Shaping a minibinder against a viral tRNA(Ile)-lysidine synthetase

The starting design is a 67-residue minibinder that lays its first and third helices against a helix near the N-terminus of its target, tRNA(Ile)-lysidine synthetase from Megaviricetes. All structures and binding outcomes described here are computed, and none has been measured.

Target sequence: MNAMYGFVKTTLYNLIYNDKLYNIDFDKYKNILEYVPNVQLKIQEQNIADEEIMKKISEFCKLLDNKKVLVSLSGGVDSMVLITILHWLDFDIVAGHINYNNRNETTIEEEFLQQWCLFNNIKLYIKNINNIKRSTIKRSEYELITKNMRLDFYKEIIATENIDYVLLAHHKDDIIENVFANICRGRNYLDLAVIREHTTISEIKIGRPMINYYKTAIYEFAHKYQVPYFLDTTPKWSIRGKYRDVISPAIEDAFQKNVKENLISISDQADQWNSLIEKQIIQPFIEKIKINLIDNKTSIEFNIEKYINYPIAFWSVVFMNLFNQFGSKAPSKKSIQTFINTIKYRVRQNHSHKYNITLCNNNKCTIKNYNVTIEF

Starting binder sequence: MDIEAQISPNASPGEVSFKIAAFVKEYGIKEVIEELDKAIEKSEEKGYYRLARIFEVARSILEEFAQ

The predicted pose of the binder on its target:
Amino acid sequence: MNAMYGFVKTTLYNLIYNDKLYNIDFDKYKNILEYVPNVQLKIQEQNIADEEIMKKISEFCKLLDNKKVLVSLSGGVDSMVLITILHWLDFDIVAGHINYNNRNETTIEEEFLQQWCLFNNIKLYIKNINNIKRSTIKRSEYELITKNMRLDFYKEIIATENIDYVLLAHHKDDIIENVFANICRGRNYLDLAVIREHTTISEIKIGRPMINYYKTAIYEFAHKYQVPYFLDTTPKWSIRGKYRDVISPAIEDAFQKNVKENLISISDQADQWNSLIEKQIIQPFIEKIKINLIDNKTSIEFNIEKYINYPIAFWSVVFMNLFNQFGSKAPSKKSIQTFINTIKYRVRQNHSHKYNITLCNNNKCTIKNYNVTIEF
Amino acid sequence: MDIEAQISPNASPGEVSFKIAAFVKEYGIKEVIEELDKAIEKSEEKGYYRLARIFEVARSILEEFAQ
């Protein structure tokens, strides 16, 4: 009984779901789909032309050491197009989906992605987040907890599948939204675009192969090649919803169609200046820093005589890099200003005197003879 | 569709599974479940108890998949 049941179950499952005999009932999912395909073809059975976006994604992925990739699959048009292109190009794909269980539709969305991935012979991992109610904690705390759960989920898949890269479906409009929001928050002007084509977050390598395309190109691909995708559920009251529905149209109306390219251009200029400053000023300074290990404690030393008149922008970057390198939290803006005032108005007047400054609760900072010592 | 008529009474669980999966692809899972009820009854009436048992197991599994 149990042996026959186990064999028949495994065989039926593989024949119905893994060898793709089972067609997707798109009528079951029509209330969660913004786009329903006219034909039901597997990705590899489509006649997909050589599109320019596909060429660029291929060129991006050829720079990776391993052709096996993890794709973050939300079911939105961006992720669905990215995974379709990668699968068509015959990349070895593993998909990862997180069900936050924060809307009535999330269960049927998960079911659709399971059916669609099975239909296309794409291995799909699913993480369910069930025990965190958004309304019972701060928004910033919820976002941090769910971000960490997402990163942990990716780490588990990366280890299991021996993957080097996670690919995210961000596009040029996401950069523009991010740059605008960061300007409005007063973020460091040389670090406006947080969304990069290649980055490392918590030891995870992130790639964004569609970063140079507008969302319109992604929609056009989806509709031309019958790629299904979910309704946009971005709340209209959210910062992202307000940006998309109100702010972006108003800016384009006021400042003409070039405003998007100009925001990108400002972000690119900021990146180019940051790269130059990093290579020519910050890294040479950091490389001159002496690192000492005394009694199992790490301390660093550097000379400030040539840097007394350097602005808070320089010291903020230096202290962020140093404290992150030793696993400590970067000092506050007020603490850095205190340091600057001390070197500019006291140390310059009497450099032989010993000055003590608290940069962070656990870090002693001493200055004597233009030499700074920080204990970690 | 007549599932009992298209499957040998001596068919292995593997052979039955292949045929049932093909019917699921063509007609849909819920309709195959309904036809398996008929196939079980016909097999038992003809004395093909091993085949009826395989149909019963397959039906139970398809009910699980359909939920």
């Amino acid at each position: 009984m149990n042996a026959m049941y186990g064999f028949v179950k495994t065989t039926l499952y593989n024949l119905i779901y893994n060898d793709k005999l089972y067609n997707i009932d798109f009528d079951k999912y029509k209330n969660i789909l913004e786009y329903v395909p006219n034909v039901q073809l597997k990705i590899q059975e489509q006649n997909i032309a050589d599109e320019e976006i596909m060429k660029k994604i291929s060129e991006f992925c050829k720079l990776l050491d391993n052709k096996k990739v993890l794709v973050s699959l939300s079911g939105g048009v961006d992720s669905m197009v990215l995974i379709t292109i990668l699968h068509w190009l015959d990349f070895d794909i593993v998909a990862g989906h997180i069900n936050y269980n924060n809307r009535n539709e999330t269960t049927i969305e998960e079911e659709f992605l399971q059916q669609w991935c099975l239909f296309n012979n794409i291995k799909l991992y699913i993480k369910n987040i069930n025990n965190i109610k958004r309304s019972t904690i701060k928004r910033s705390e919820y976002e941090l907890i769910t971000k960490n759960m997402r990163l942990d989920f990716y780490k588990e898949i990366i280890a299991t599948e021996n993957i080097d890269y996670v690919l995210l479906a961000h596009h040029k409009d996401d950069i523009i939204e991010n740059v605008f929001a960061n300007i409005c928050r007063g973020r460091n002007y040389l670090d406006l675009a947080v969304i990069r084509e290649h980055t490392t977050i918590s030891e995870i390598k992130i790639g964004r192969p569609m970063i140079n395309y507008y969302k319109t190109a992604i929609y056009e691909f989806a509709h031309k090649y019958q790629v299904p995708y979910f309704l946009d559920t971005t709340p209209k009251w959210s910062i992202r919803g307000k940006y998309r529905d109100v702010i972006s149209p108003a800016i384009e109306d006021a400042f003409q169609k070039n405003v998007k390219e100009n925001l990108i251009s400002i972000s690119d200029q900021a990146d180019q200046w940051n790269s130059l400053i990093e290579k020519q000023i910050i890294q040479p300074f950091i490389e001159k820093i002496k690192i000492n290990l005394i009694d199992n404690k790490t301390s660093i030393e550097f000379n400030i005589e040539k840097y007394i008149n350097y602005p808070i922008a320089f010291w903020s970057v230096v202290f962020m890099n140093l404290f992150n390198q030793f696993g400590s939290k970067a000092p506050s803006k007020k603490s850095i200003q205190t340091f600057i005032n001390t070197i500019k108005y006291r140390v310059r007047q009497n450099h032989s005197h010993k000055y003590n400054i608290t940069l962070c609760n656990n870090n002693k900072c001493t200055i004597k003879n233009y030499n700074v010592t920080i204990e970690f | 569709m007549d599932i009992e008529a298209q499957i040998s009474p001596n068919a292995s669980p593997g052979e039955v599974s292949f045929k049932i999966a093909a019917f699921v692809k063509e007609y849909g899972i819920k309709e195959v479940i309904e036809e398996l009820d008929k196939a079980i009854e016909k097999s038992e009436e003809k004395g093909y108890y091993r085949l009826a048992r395989i149909f019963e197991v397959a039906r139970s599994i398809l009910e699980e998949f359909a939920q």

From the binder's first helix, P13 rests on target M4 and F7, S17 on target T11 and L12, and I20 on target L12. Binder F18 and A21 meet target L15, and binder V24 meets target I16. From the third helix, I54, V57, I61 and F65 follow the target surface from M4 to Y17, while binder E64 hydrogen-bonds to target Y5 and forms a salt bridge with target K9. Each variant is made from the running best, initially this design, and compared with it.

A21W is predicted to impair binding. The binder's small alanine sits against target L15, and with tryptophan in its place no reliable pose emerges. The indole ring may be too large for the gap between the helices.

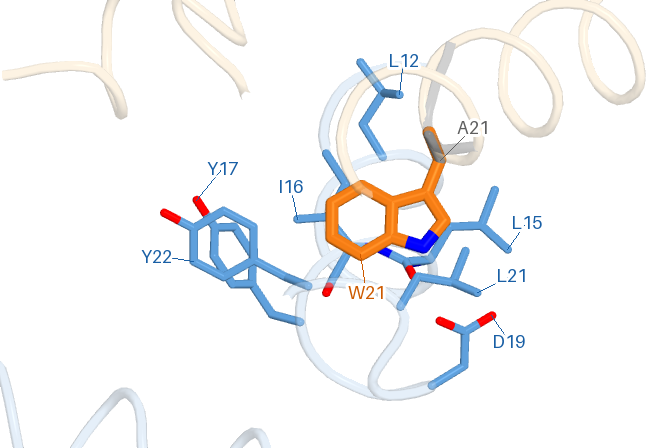
Binder replacement A21W near target L12, L15 and I16, with the old side chain gray, the new one orange and target residues blue. Dashes in these pictures mark polar contacts in a single prediction; the text goes by what most predictions agree on, which may be fewer bonds.

F65L is also predicted to impair binding. Near the end of the binder's third helix, phenylalanine spans target K9, L12, Y13 and Y17. The leucine variant cannot be placed with confidence, suggesting that hydrophobicity alone does not substitute for a broad aromatic ring.

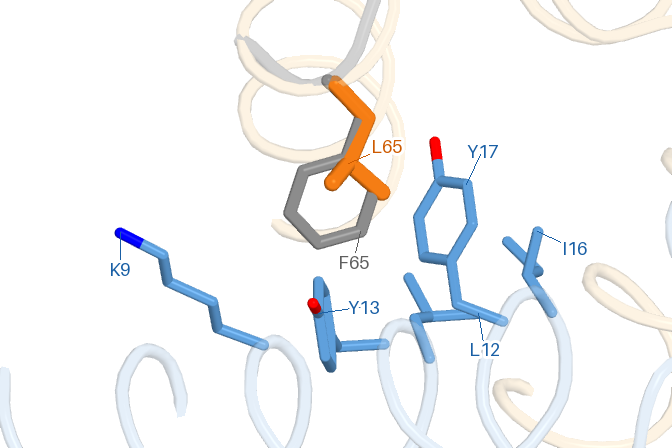
Binder replacement F65L beside target K9, L12, Y13 and Y17.

With F18Y+A21K+K25A, the prediction is impaired binding and an uncertain pose. Binder F18 and A21 both lie on target L15, whereas K25 has no consistent partner in the starting design. A hydroxyl and a charge beside that leucine could be unfavorable, but the effects of the three replacements cannot be separated.

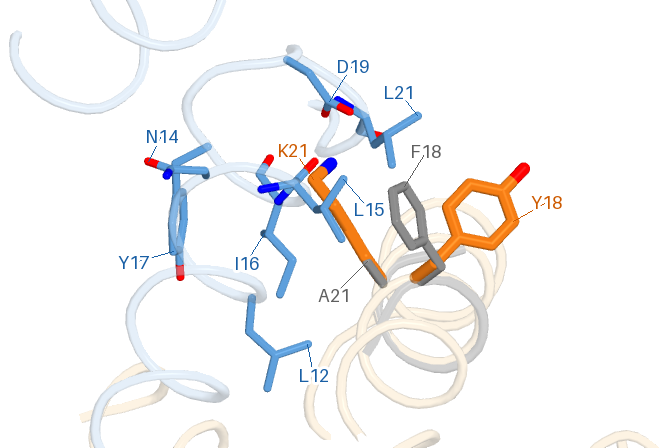
Binder replacements A21K and F18Y around target L12, L15 and I16.

L62F is predicted to impair binding. The leucine, in the binder's third helix, only grazes target L12 and I16, yet the larger phenylalanine leaves the complex without a dependable pose. The ring may crowd the interface or the binder's own core.

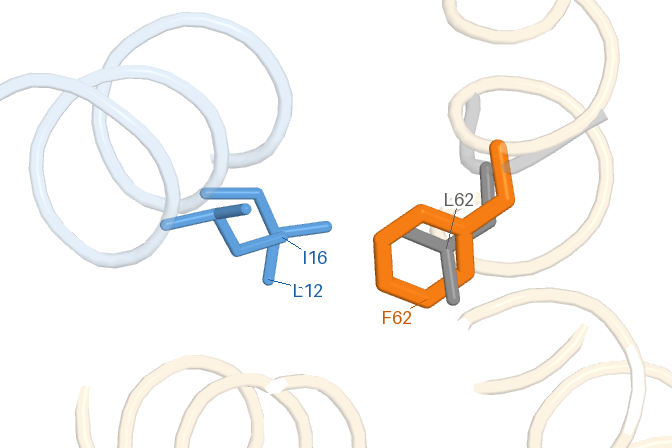
Binder replacement L62F near target L12 and I16.

For E64I, binding is predicted to be impaired, again with no convincing pose. Isoleucine can supply neither the glutamate's hydrogen bond to target Y5 nor its salt bridge with target K9. These polar links probably help hold the third helix in register.

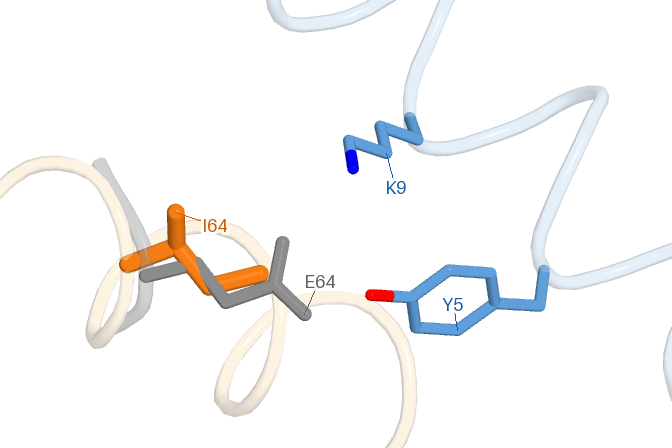
Binder replacement E64I beside target Y5 and K9.

N10Y is predicted to improve binding. The asparagine, in the loop before the binder's first helix, has no lasting contact with the target. Tyrosine packs against target Y125, K127, F153 and E156, hydrogen-bonds to E156, and pairs its backbone with that of target I126. Its neighbors engage too: binder S8 meets target Y125, and binder S12 touches target Q114 and forms a backbone hydrogen bond with target L124. The ring appears to anchor the loop along a target strand, extending the interface to a new patch. N10Y is carried forward in the running best.

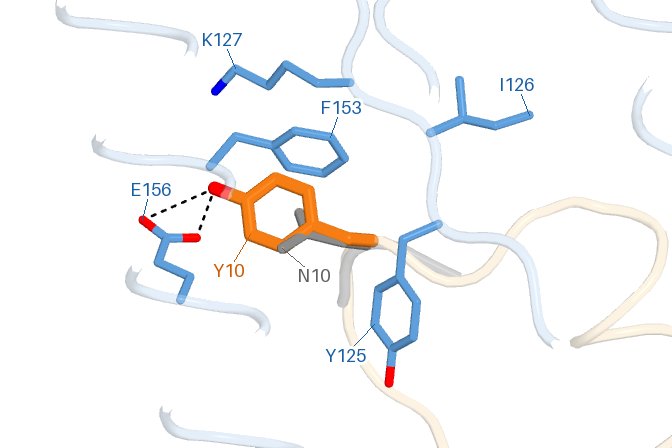
Binder replacement N10Y among target Y125, I126, K127, F153 and E156.

Y10D+K25R+V57I is predicted to impair binding. Aspartate keeps none of the tyrosine's steady contacts, the pose shifts, and binder S8 and S12 lose the contacts they had gained. In the running best, binder K25 hydrogen-bonds to the backbone of target L15, forms a salt bridge with target D19 and packs on target I16; arginine retains only the polar links. Binder I57 adds target M4 to the valine's contacts with target Y5 and V8. Release of the loop is the likeliest cause, although it is not tested separately here.

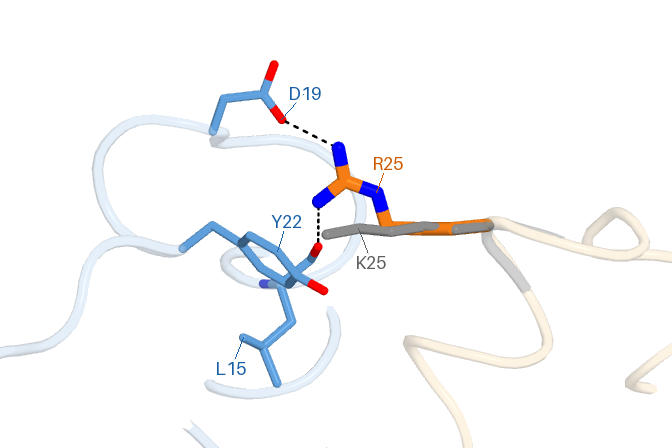
Binder replacement K25R near target L15, D19 and Y22.

A58H is predicted to leave binding essentially unchanged. In the binder's third helix, alanine scarcely reaches target V8 and L12, while histidine packs against both. Binder V57 also gains target M4, and binder L62 settles onto target L12. The contacts do not explain the lack of benefit, though burying a polar ring may offset the added packing. The running best keeps its alanine.

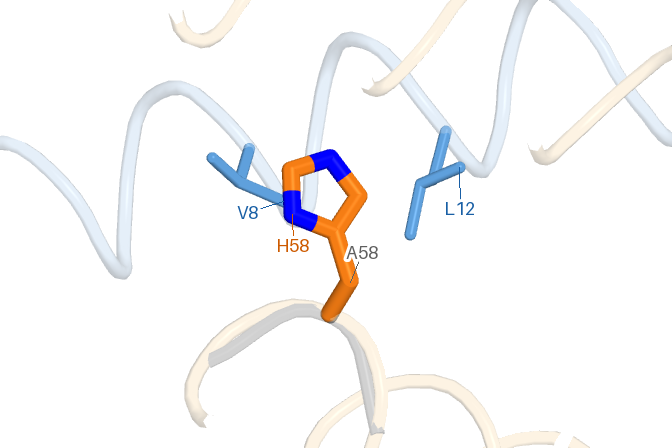
Binder replacement A58H beside target V8 and L12.

The prediction for L62V is impaired binding. Leucine brushes target L12 and I16, and the shorter valine brushes only L12. Nearby, binder F65 gains target I16 but loses target K9. Since both phenylalanine and valine fare worse, leucine's shape may matter for seating the third helix, despite its slight contact with the target.

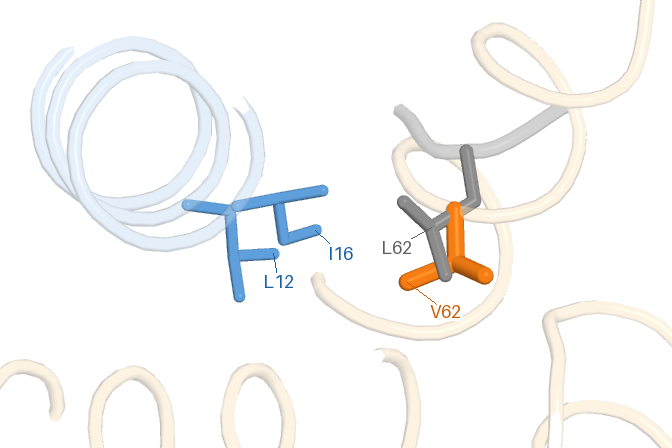
Binder replacement L62V near target L12 and I16.

V57A+S60P+L62T is predicted to impair binding severely, and no trustworthy pose remains. Alanine shortens a side chain that packs on target Y5 and V8, and threonine brings a hydroxyl to binder position 62. Proline, replacing a serine that just skims target Y5, removes a backbone hydrogen-bond donor within the third helix. Any or all of these could contribute.

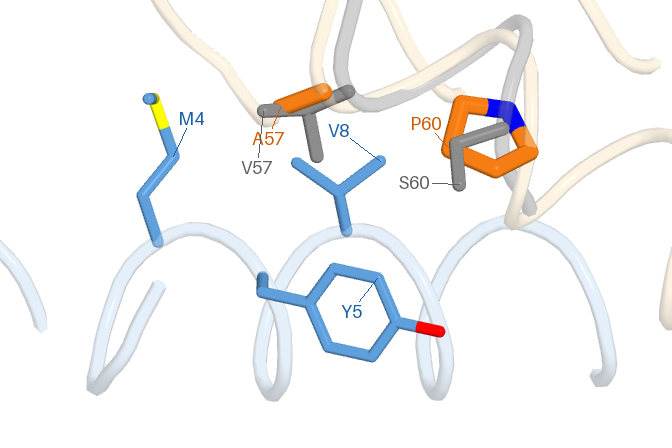
Binder replacements V57A and S60P near target M4, Y5 and V8.

A11K+S17D+I29V is likewise predicted to impair binding greatly, leaving the pose unresolved. Binder A11, in the loop, is in faint contact with target L124 and Y125, as is binder I29, in the second helix, with target Y17. Binder S17 lies directly against target T11 and L12, where a buried carboxylate could be costly. Lysine at position 11 might also be repelled by target K123, but neither explanation is isolated.

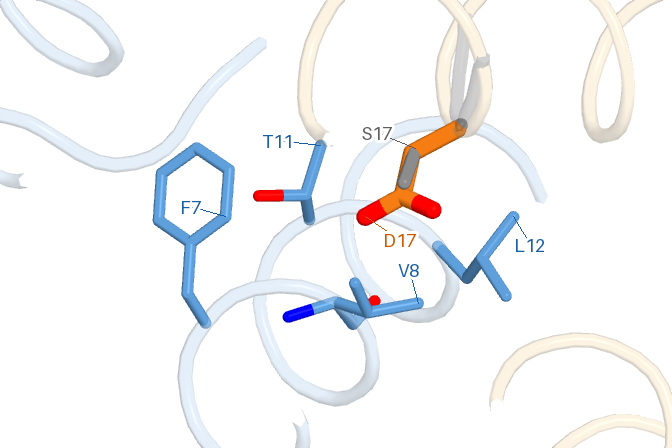
Binder replacement S17D beside target F7, V8, T11 and L12.

A11I+E45R+R53E is predicted to improve binding markedly. Where the loop's alanine hardly meets target L124 and Y125, isoleucine packs against target K123 and Y125. Binder position 45, in the second helix, has no steady target contact with either side chain, and position 53, in the third, rests on target M4 with both. Binder Y10 loses its hydrogen bond to target E156. A branched hydrophobic residue suits packing along a strand, making isoleucine a plausible source of the gain, but the charge reversals may share the credit. All three replacements join the running best.

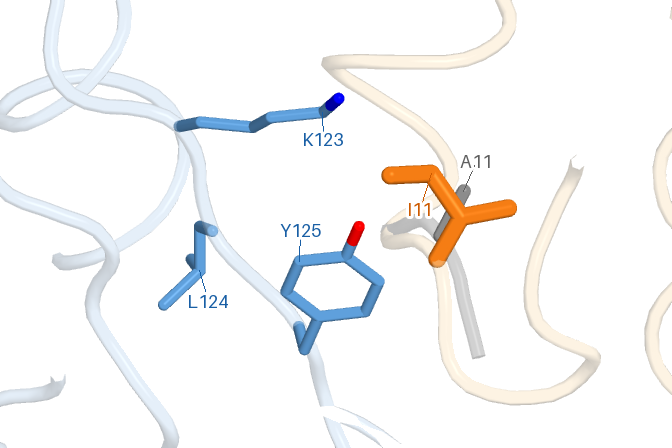
Binder replacement A11I beside target K123, L124 and Y125.

With P13V, binding is predicted to be strongly impaired. Proline begins the binder's first helix and packs on target M4, F7 and Q114. Valine keeps M4 and F7 but trades the packing on Q114 for a backbone hydrogen bond. Binder S17 loses target L12, while binder Y10 regains its hydrogen bond to target E156. These modest shifts hardly account for so large a loss; proline's rigidity may help set the turn from loop to helix.

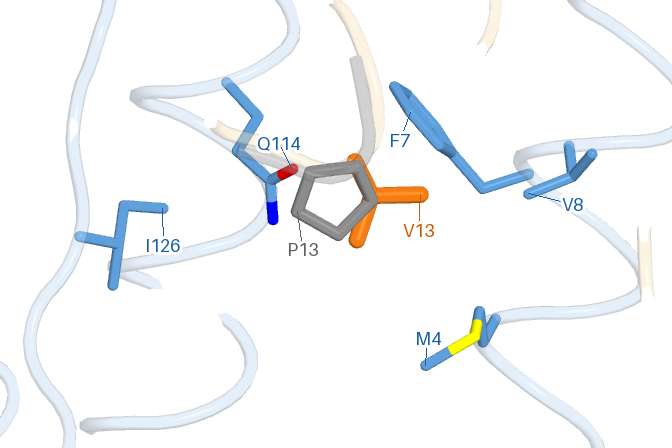
Binder replacement P13V among target M4, F7, V8 and Q114.

The best design overall carries N10Y+A11I+E45R+R53E. It is predicted to bind far better than the starting design, and its interface is modelled with confidence.

Final binder sequence: MDIEAQISPYISPGEVSFKIAAFVKEYGIKEVIEELDKAIEKSERKGYYRLAEIFEVARSILEEFAQ

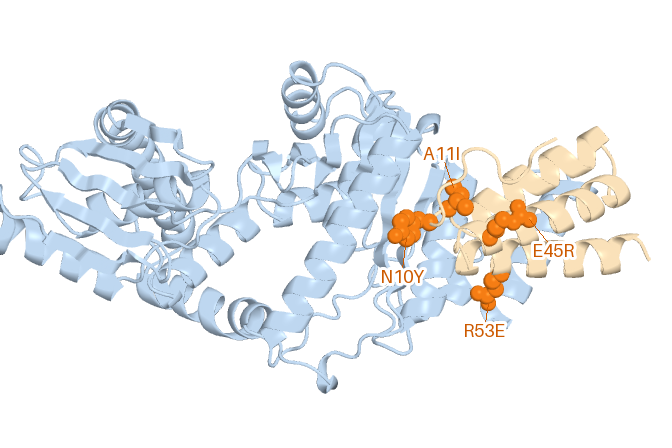
The final complex, with the target pale blue, the binder pale orange and side chains that differ from the start shown as orange spheres.

Against this target, the predictions favor a binder that covers both the N-terminal helix and the strand from K123 to K127. Along the strand, they favor tyrosine at binder position 10, backbone pairing with target L124 and I126, and, less certainly, isoleucine at binder position 11, with proline at 13 leading into the first helix. Along the target helix, they favor a small residue at binder position 21, leucine at 62, an aromatic ring at 65, and glutamate at 64 facing target Y5 and K9. Binder F18, I20, V24, I54, V57 and I61 supply further hydrophobic packing, and the final model has salt bridges from binder K25 to target D19 and from binder R50 to target E110.

The predictions disfavor bulky rings at binder positions 21 and 62, and smaller side chains at 62 and 65. On evidence from combined replacements only, they also argue against charges at binder positions 17 and 21 and against proline within the third helix. Extra contact, as with histidine at binder position 58, does not by itself bring a predicted gain.